# Substitutions in a minibinder against NADPH-dependent 7-cyano-7-deazaguanine reductase

Target sequence: MAKTAKKSSPRTPPRQRPMPPNPPTAPSKELHVFPNPAPERDYVIQFQIPEFTCLCPLTGQPDFAHFTIDMIADGLCVELKSLKMYMWSFRDEGAFHEKVTNDILGKIVETTAPRFARITARWYVRGGIYTNVVAEHRKKGWKPEPLVVLPQHATERGLPT

Starting binder sequence: GEEVELFLRIRKKGDIFKAYAYYRDEDGNIYLLKKVNFLAKYFKDKPYTVYKYAKRLARDYAEIYDISNYKIDDRFEYEEVN

Predicted complex (target, then binder):
């Protein structure tokens, strides 16, 4: 059935040429998705990436951050192994803190169209300044239920929420 | 006048269904808008299931990019690559 679903095709646009072979042993920029197993409720998926690394675009020296990604999926979830390889793919790239933080949020949004996504990047000190970048996406028309506040155990993990 | 046409192509390679959403402009030029990778086993290796999710995602793109006048071409194209 799937093979026989092919119809007379429209013109396929030209694809960009593949990148030259033999890149460094870097992981992929491709995220993989799977279906949300419980789309009937708004539940939060939180990813913590405590050892994010990229390069300072001006000096080439490593920058370090703790990333937290909170999302409420609509139809699609991000597969964890692809996310790990995606986050690792920045380690050899120079990027401003604000740009890489927003680019990662944008990638998640374009890949899954979540009801809600928030990214929080806590950058290690640079030039005497600590930088925290927080960005959000909310799907138009999403109406969250009021928050039920529960006691927190955040200090057991050593990181504030 | 300004109705944007979106259409989809599904290609399977290995364990991945790659869903491609295309945009056709008023001059008839075709551009790749987005590509999303679906893990085939979580969609029971069924390309039509992936197509349904990809159609919903394409509607979400129209809202994200403020495309107010569009239609989705219902031609379902599927190819398996070995």
């Amino acid at each position: 059935m799937a093979k026989t679903a092919k119809k007379s095709s429209p013109r396929t646009p030209p694809r960009q040429r593949p990148m030259p072979p033999n890149p460094p042993t870097a992981p992929s920029k491709e995220l993989h998705v799977f279906p949300n197993p419980a789309p009937e409720r708004d539940y939060v998926i939180q990813f913590q990436i405590p050892e994010f690394t990229c390069l300072c675009p001006l000096t080439g020296q490593p920058d370090f951050a703790h990333f937290t990604i909170d999302m409420i999926a609509d139809g699609l979830c991000v597969e964890l192994k692809s996310l790990k390889m995606y986050m690792w793919s920045f380690r050899d790239e120079g990027a401003f803190h604000e740009k890489v933080t927003n680019d990662i949020l944008g990638k998640i949004v374009e890949t899954t169209a979540p009801r809600f996504a928030r990214i929080t990047a806590r950058w290690y000190v640079r030039g005497g300044i600590y930088t925290n970048v927080v960005a959000e996406h909310r799907k138009k028309g999403w109406k969250p239920e009021p928050l039920v506040v529960l006691p927190q155990h955040a200090t057991e993990r050593g990181l504030p929420t | 006048g300004e109705e944007v046409e979106l259409f989809l192509r599904i290609r399977k390679k290995g364990d991945i269904f790659k869903a491609y959403a295309y945009y056709r402009d008023e001059d008839g030029n075709i551009y790749l808008l987005k590509k999303v990778n679906f893990l085939a086993k979580y969609f029971k290796d069924k390309p039509y299931t992936v197509y349904k999710y990809a159609k919903r995602l394409a509607r979400d793109y129209a809202e994200i990019y403020d495309i107010s006048n569009y239609k989705i071409d219902d031609r379902f194209e599927y190819e398996e690559v070995n």

The target is NADPH-dependent 7-cyano-7-deazaguanine reductase from Pseudomonadota. Strand 3 of the 82-residue binder pairs with the target's backbone at Val33. The binder's following loop and helix 1 cover a hydrophobic patch formed by target Phe34, Pro35 and Leu76, and helix 1 also reaches the end of a target helix near Glu110. All structures and binding outcomes here are computer predictions, not measurements.

## Round 1: arginine in place of Phe76

Q: Binder Phe76 sits in a loop with no lasting target contact. Is arginine tolerated there without loss of affinity?

A: No, predicted affinity falls sharply, and the starting design remains the running best. The variant cannot be placed reliably on the target. Phenylalanine may support the binder's own fold, though the contacts offer no explanation.

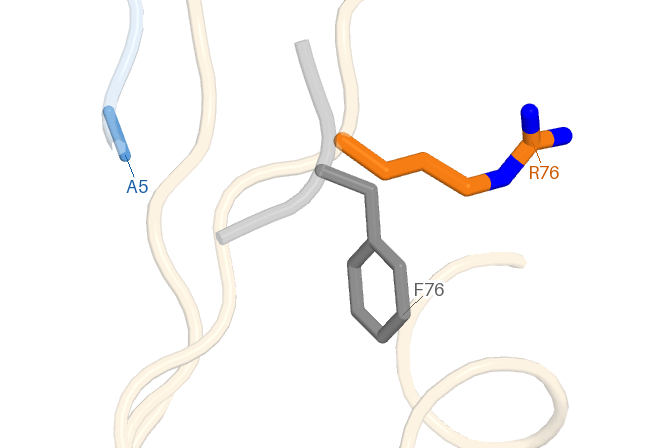
Arginine in place of binder Phe76 near target Ala5, with the old side chain gray, the new one orange and the target's residues blue. Here and below, any dashes link polar atoms that lie close in one sampled model; a bond that most other predictions lack is treated as absent in the text.

## Round 2: histidine in place of Arg9

Q: Binder Arg9, on strand 1, does not engage the target. How does histidine look for binding?

A: Unremarkable, with predicted binding about the same, so arginine stays. Histidine also makes no stable contact. Binder Ile64 newly meets target Ala113, with no evident benefit.

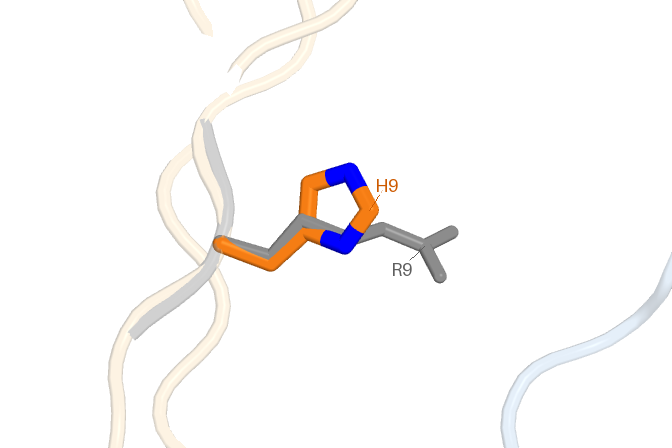
Histidine in place of binder Arg9, with the old binder overlaid on the new pose and no target residue close enough to draw.

## Round 3: isoleucine in place of Leu39

Q: Binder Leu39, on strand 3, rests against target His32 and Glu79 and shares a backbone hydrogen bond with Val33. Is this binder improved by isoleucine?

A: It appears so: predicted binding improves, and Ile39 joins the running best. It keeps the same contacts, while binder Tyr42 gains packing against target Pro35. Beta-branched residues favor strands, so isoleucine may steady the backbone pairing.

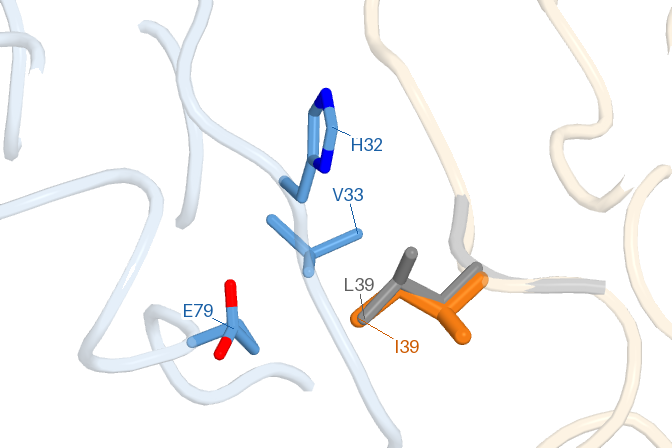
Isoleucine in place of binder Leu39, with target His32, Val33 and Glu79.

## Round 4: tyrosine in place of Phe43

Q: Binder Phe43 reaches from a loop onto target Phe34, Pro35 and Leu76. Is the tyrosine variant better, worse, or the same as the running best?

A: Far worse in predicted binding, so phenylalanine stays. No dependable bound arrangement emerges. Tyrosine adds only a hydroxyl, which suggests that this hydrophobic patch lacks either room or a hydrogen-bond partner for it.

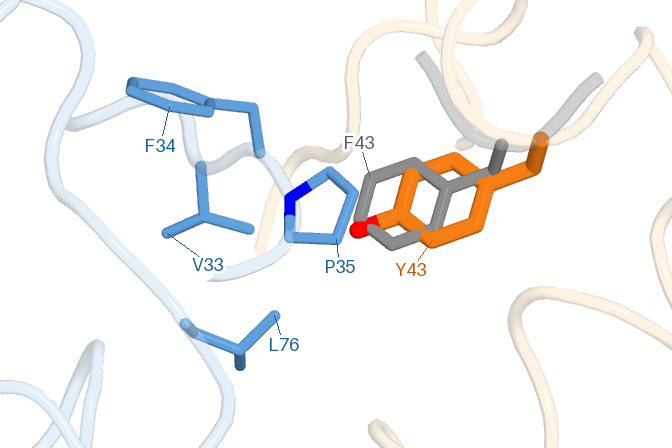
Tyrosine in place of binder Phe43, overlaid on the earlier pose, with target Val33, Phe34, Pro35 and Leu76.

## Round 5: leucine in place of Ala58

Q: Binder Ala58, in helix 1, has no regular contact with the target. Is leucine bad news for binding?

A: No, good news: predicted binding rises, and Leu58 is carried forward. Leucine does not engage the target either, but the pose shifts, parting binder Tyr42 from target Pro35 and binder Leu57 from target Thr112. Those losses do not explain the gain; perhaps the larger side chain fills space within the binder.

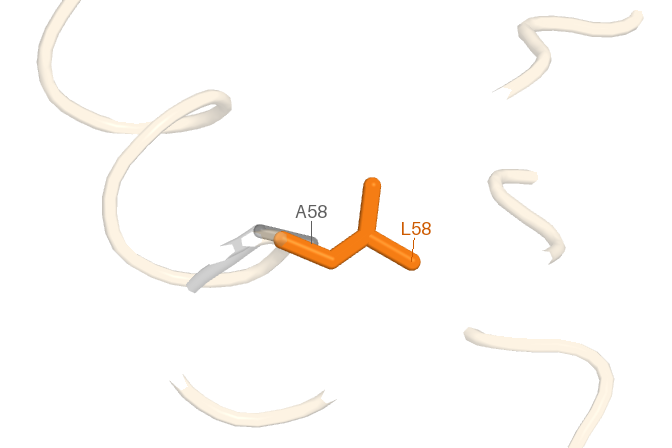
Leucine in place of binder Ala58, with the old binder overlaid on the new pose and no target residue within drawing range.

## Round 6: lysine in place of Leu32

Q: Binder Leu32, on strand 3, only grazes target Lys6. Is lysine tolerated without loss of affinity?

A: Yes, predicted affinity is essentially unchanged, and the running best keeps leucine. The new lysine finds no lasting partner. The binder shifts and its Lys18 loses a salt bridge to target Glu30, apparently at little cost.

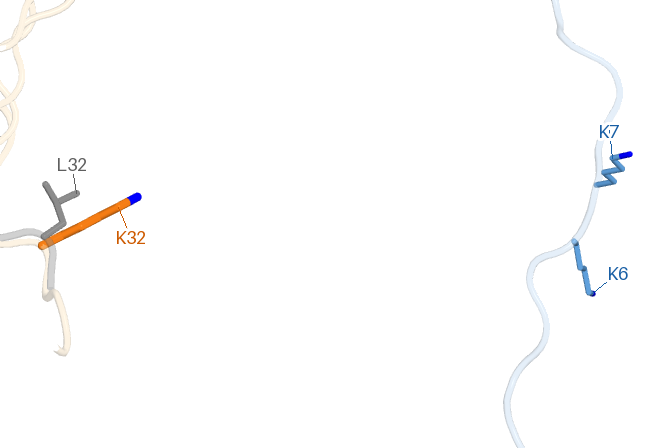
Lysine in place of binder Leu32, with target Lys6 and Lys7.

## Round 7: valine in place of Ile30

Q: Binder Ile30, also on strand 3, brushes target Ser8. How does valine look for binding?

A: Much the same in the prediction, so it is not adopted. The pose moves, and the shorter side chain has no persistent target contact. The light touch on Ser8 probably contributes little.

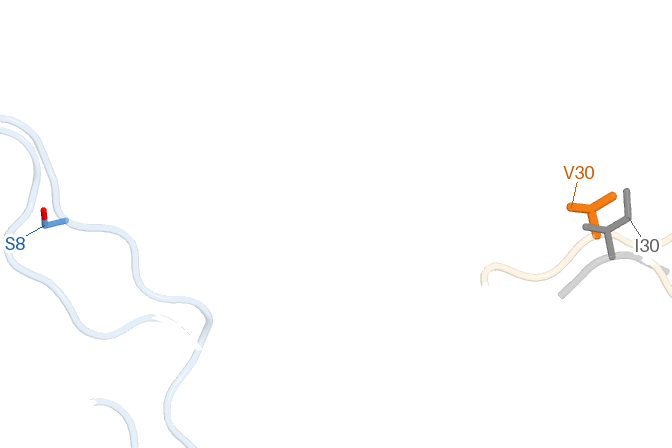
Valine in place of binder Ile30, with target Ser8.

## Round 8: serine in place of Asp66

Q: Binder Asp66 lies in a loop without a stable target partner. Is this binder improved by serine?

A: It appears not; modelled binding hardly changes, and aspartate stays. Serine likewise has no partner. As the pose adjusts, binder Leu57 meets target Thr111 and Thr112, while binder Lys18 loses its bridge to target Glu30. The charge at position 66 seems dispensable.

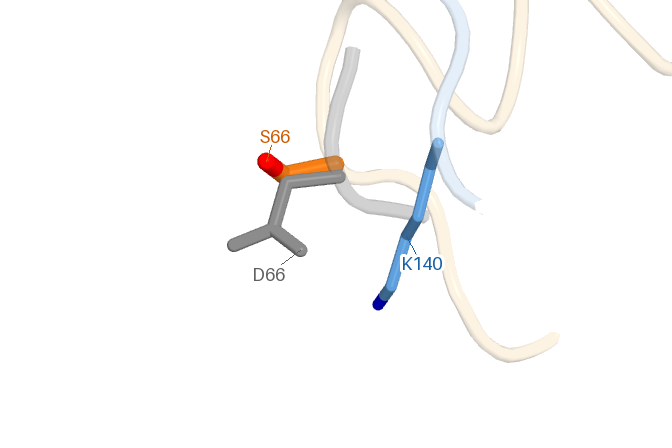
Serine in place of binder Asp66, with target Lys140.

## Round 9: glutamate in place of Ile30

Q: Binder Ile30 still just skims target Ser8. Is the glutamate variant better, worse, or the same as the running best?

A: About the same in predicted binding, so isoleucine remains. Glutamate forms no lasting contact, the pose shifts, and the bridge from binder Lys18 to target Glu30 again disappears. With both a smaller and a charged residue tolerated, this position looks peripheral.

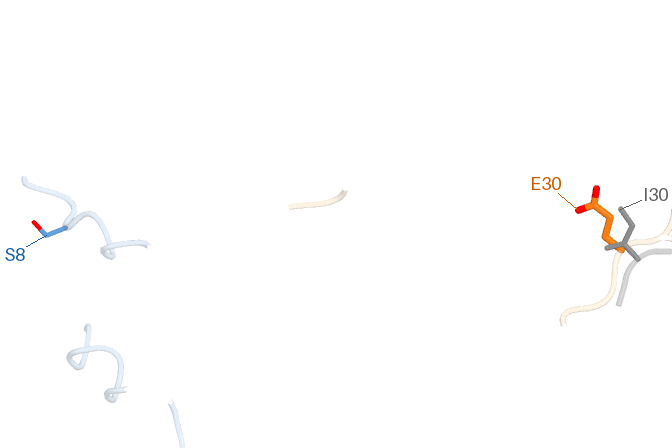
Glutamate in place of binder Ile30, with target Ser8.

## Round 10: tyrosine in place of Arg11

Q: Binder Arg11, on strand 1, has no consistent hold on the target. Is tyrosine bad news for binding?

A: No, the prediction is neutral, and arginine stays. Tyrosine gains no hold either. In the shifted pose, binder Leu57 trades target Ala113 for Leu76, and binder Glu63 hydrogen-bonds to the backbone of target Lys140, with no apparent net effect.

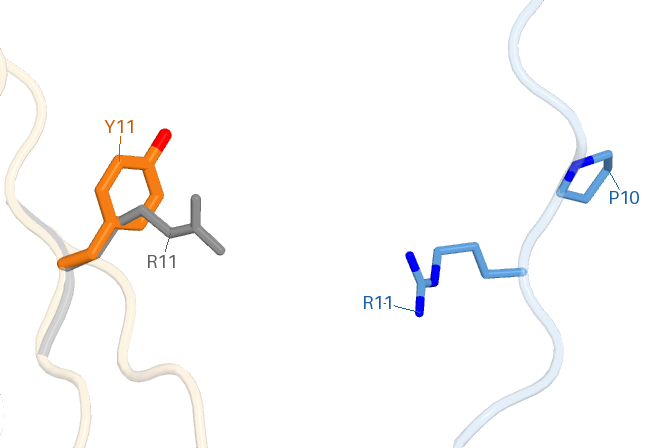
Tyrosine in place of binder Arg11, with the target's Pro10 and Arg11.

## Round 11: valine in place of Asn37

Q: Binder Asn37, on strand 3, hydrogen-bonds to target Glu30, lies against His32 and pairs with the backbone of Val33. Is valine tolerated without loss of affinity?

A: Yes, computed affinity holds about level, though valine is not carried forward. It preserves the backbone pairing and rests against Glu30 and His32. The pose shifts: binder Leu57 and Ile64 reach target Thr112 and His137, respectively, while binder Ile16 leaves target His32. Packing and valine's preference for strands may offset the lost hydrogen bond.

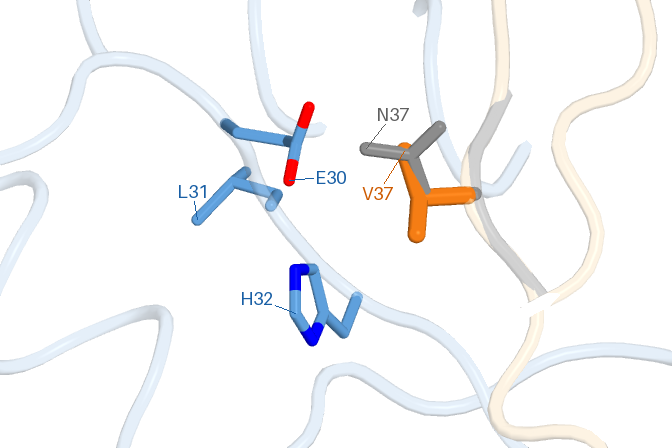
Valine in place of binder Asn37, with target Glu30, Leu31 and His32.

## Round 12: asparagine in place of Lys34

Q: Binder Lys34, on strand 3, lies along target Glu110 and forms a salt bridge with it. How does asparagine look for binding?

A: Very promising: predicted binding improves greatly, and Asn34 enters the running best. It hydrogen-bonds to the backbone of Glu110. The binder resettles, with its Glu63 bonding to the backbone of target Lys140, its Ile64 meeting target Ala113 and its Tyr65 meeting target Glu110. The short amide may let helix 1 seat more closely, outweighing the lost salt bridge.

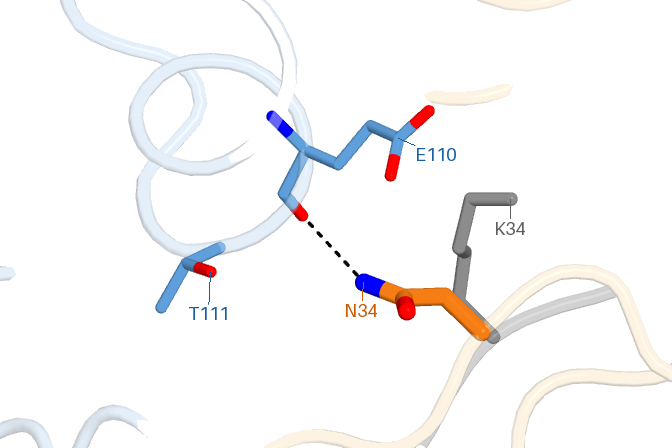
Asparagine in place of binder Lys34, with target Glu110 and Thr111.

## Round 13: histidine in place of Asn34

Q: Binder Asn34 now hydrogen-bonds to the backbone of target Glu110. Is this binder improved by histidine?

A: It appears not; predicted binding worsens, and asparagine stays. Histidine leans on Glu110 without the backbone bond. The pose changes, binder Leu57 and Ile64 leave target Ala113, and Leu57 meets target Leu76. Like lysine, histidine may be the wrong size or shape to make that bond and seat the helix.

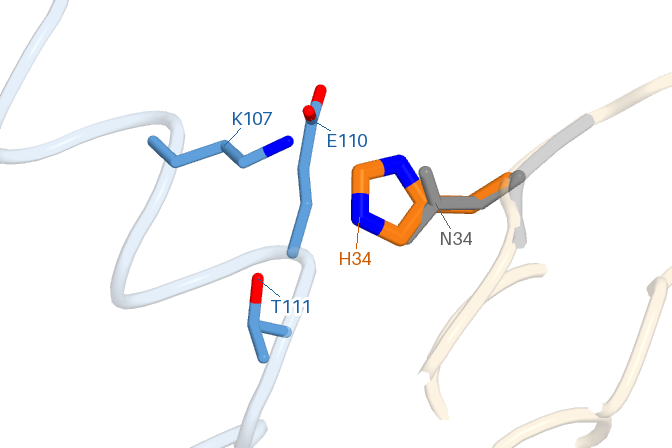
Histidine in place of binder Asn34, with the old binder overlaid on the new pose, beside target Lys107, Glu110 and Thr111.

## Round 14: threonine in place of Tyr53

Q: Binder Tyr53, in helix 1, covers target Pro35, Gly75 and Leu76. Is the threonine variant better, worse, or the same as the running best?

A: Worse in modelled binding, so tyrosine is retained. Threonine reaches only Leu76. The binder shifts, its Leu57 moves from target Ala113 to Leu76, and its Ile64 also loses Ala113. Binder Asp60 moves away from the like-charged target Asp74, but that relief probably cannot make up for losing the ring's broad coverage.

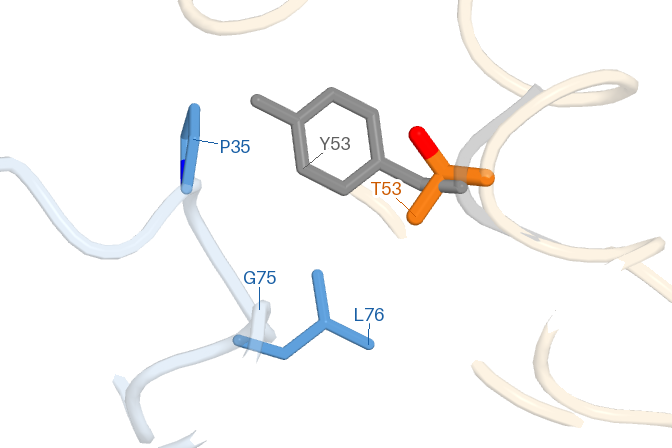
Threonine in place of binder Tyr53, with target Pro35, Gly75 and Leu76.

## Round 15: lysine in place of Arg56

Q: Binder Arg56, in helix 1, forms a salt bridge with target Asp74. Is lysine bad news for binding?

A: No, it is neutral news for predicted binding, and arginine stays. Lysine keeps the bridge in a shifted pose, although it sits near the similarly charged target Lys139. Either positive side chain seems to serve.

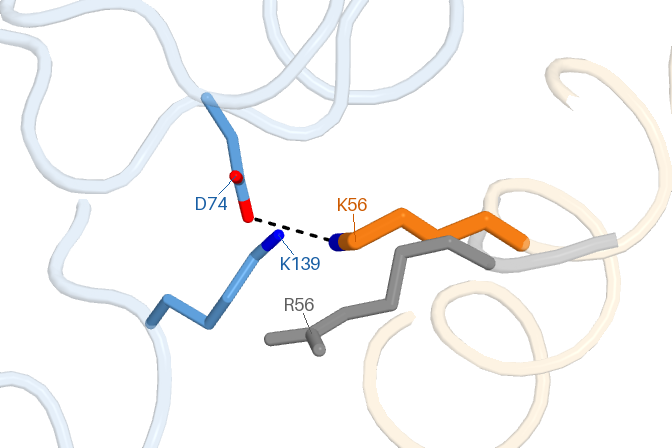
Lysine in place of binder Arg56, with target Asp74 and Lys139.

## The resulting design

The overall best carries isoleucine in place of Leu39, leucine in place of Ala58 and asparagine in place of Lys34. It is predicted to bind far better than the start, with a confidently modelled interface.

Final binder sequence: GEEVELFLRIRKKGDIFKAYAYYRDEDGNIYLLNKVNFIAKYFKDKPYTVYKYAKRLLRDYAEIYDISNYKIDDRFEYEEVN

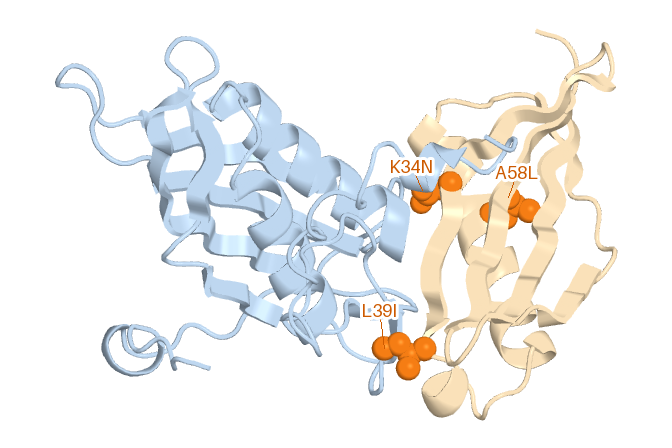
The whole final complex, with the target pale blue, the binder pale orange and side chains that differ from the start as orange spheres.

## What this target wants from a binder

The predictions favor a binder strand that pairs with target Val33 through the backbone at positions 37 and 39. Isoleucine is preferred over leucine at 39, while 37 accepts asparagine or valine. At binder position 34, they favor asparagine bonded to the backbone of target Glu110 over either lysine or histidine.

Over the target's hydrophobic patch around Pro35 and Leu76, they favor aromatic rings: phenylalanine at binder position 43 and tyrosine at 53. Arginine or lysine at binder position 56 can pair with target Asp74. Away from direct contact, leucine is preferred to alanine at 58, while the substitutions tried at binder positions 9, 11, 30, 32 and 66 matter little.

The predictions argue against shrinking binder Tyr53 to threonine, and most strongly against adding a hydroxyl to binder Phe43 or replacing binder Phe76 with arginine.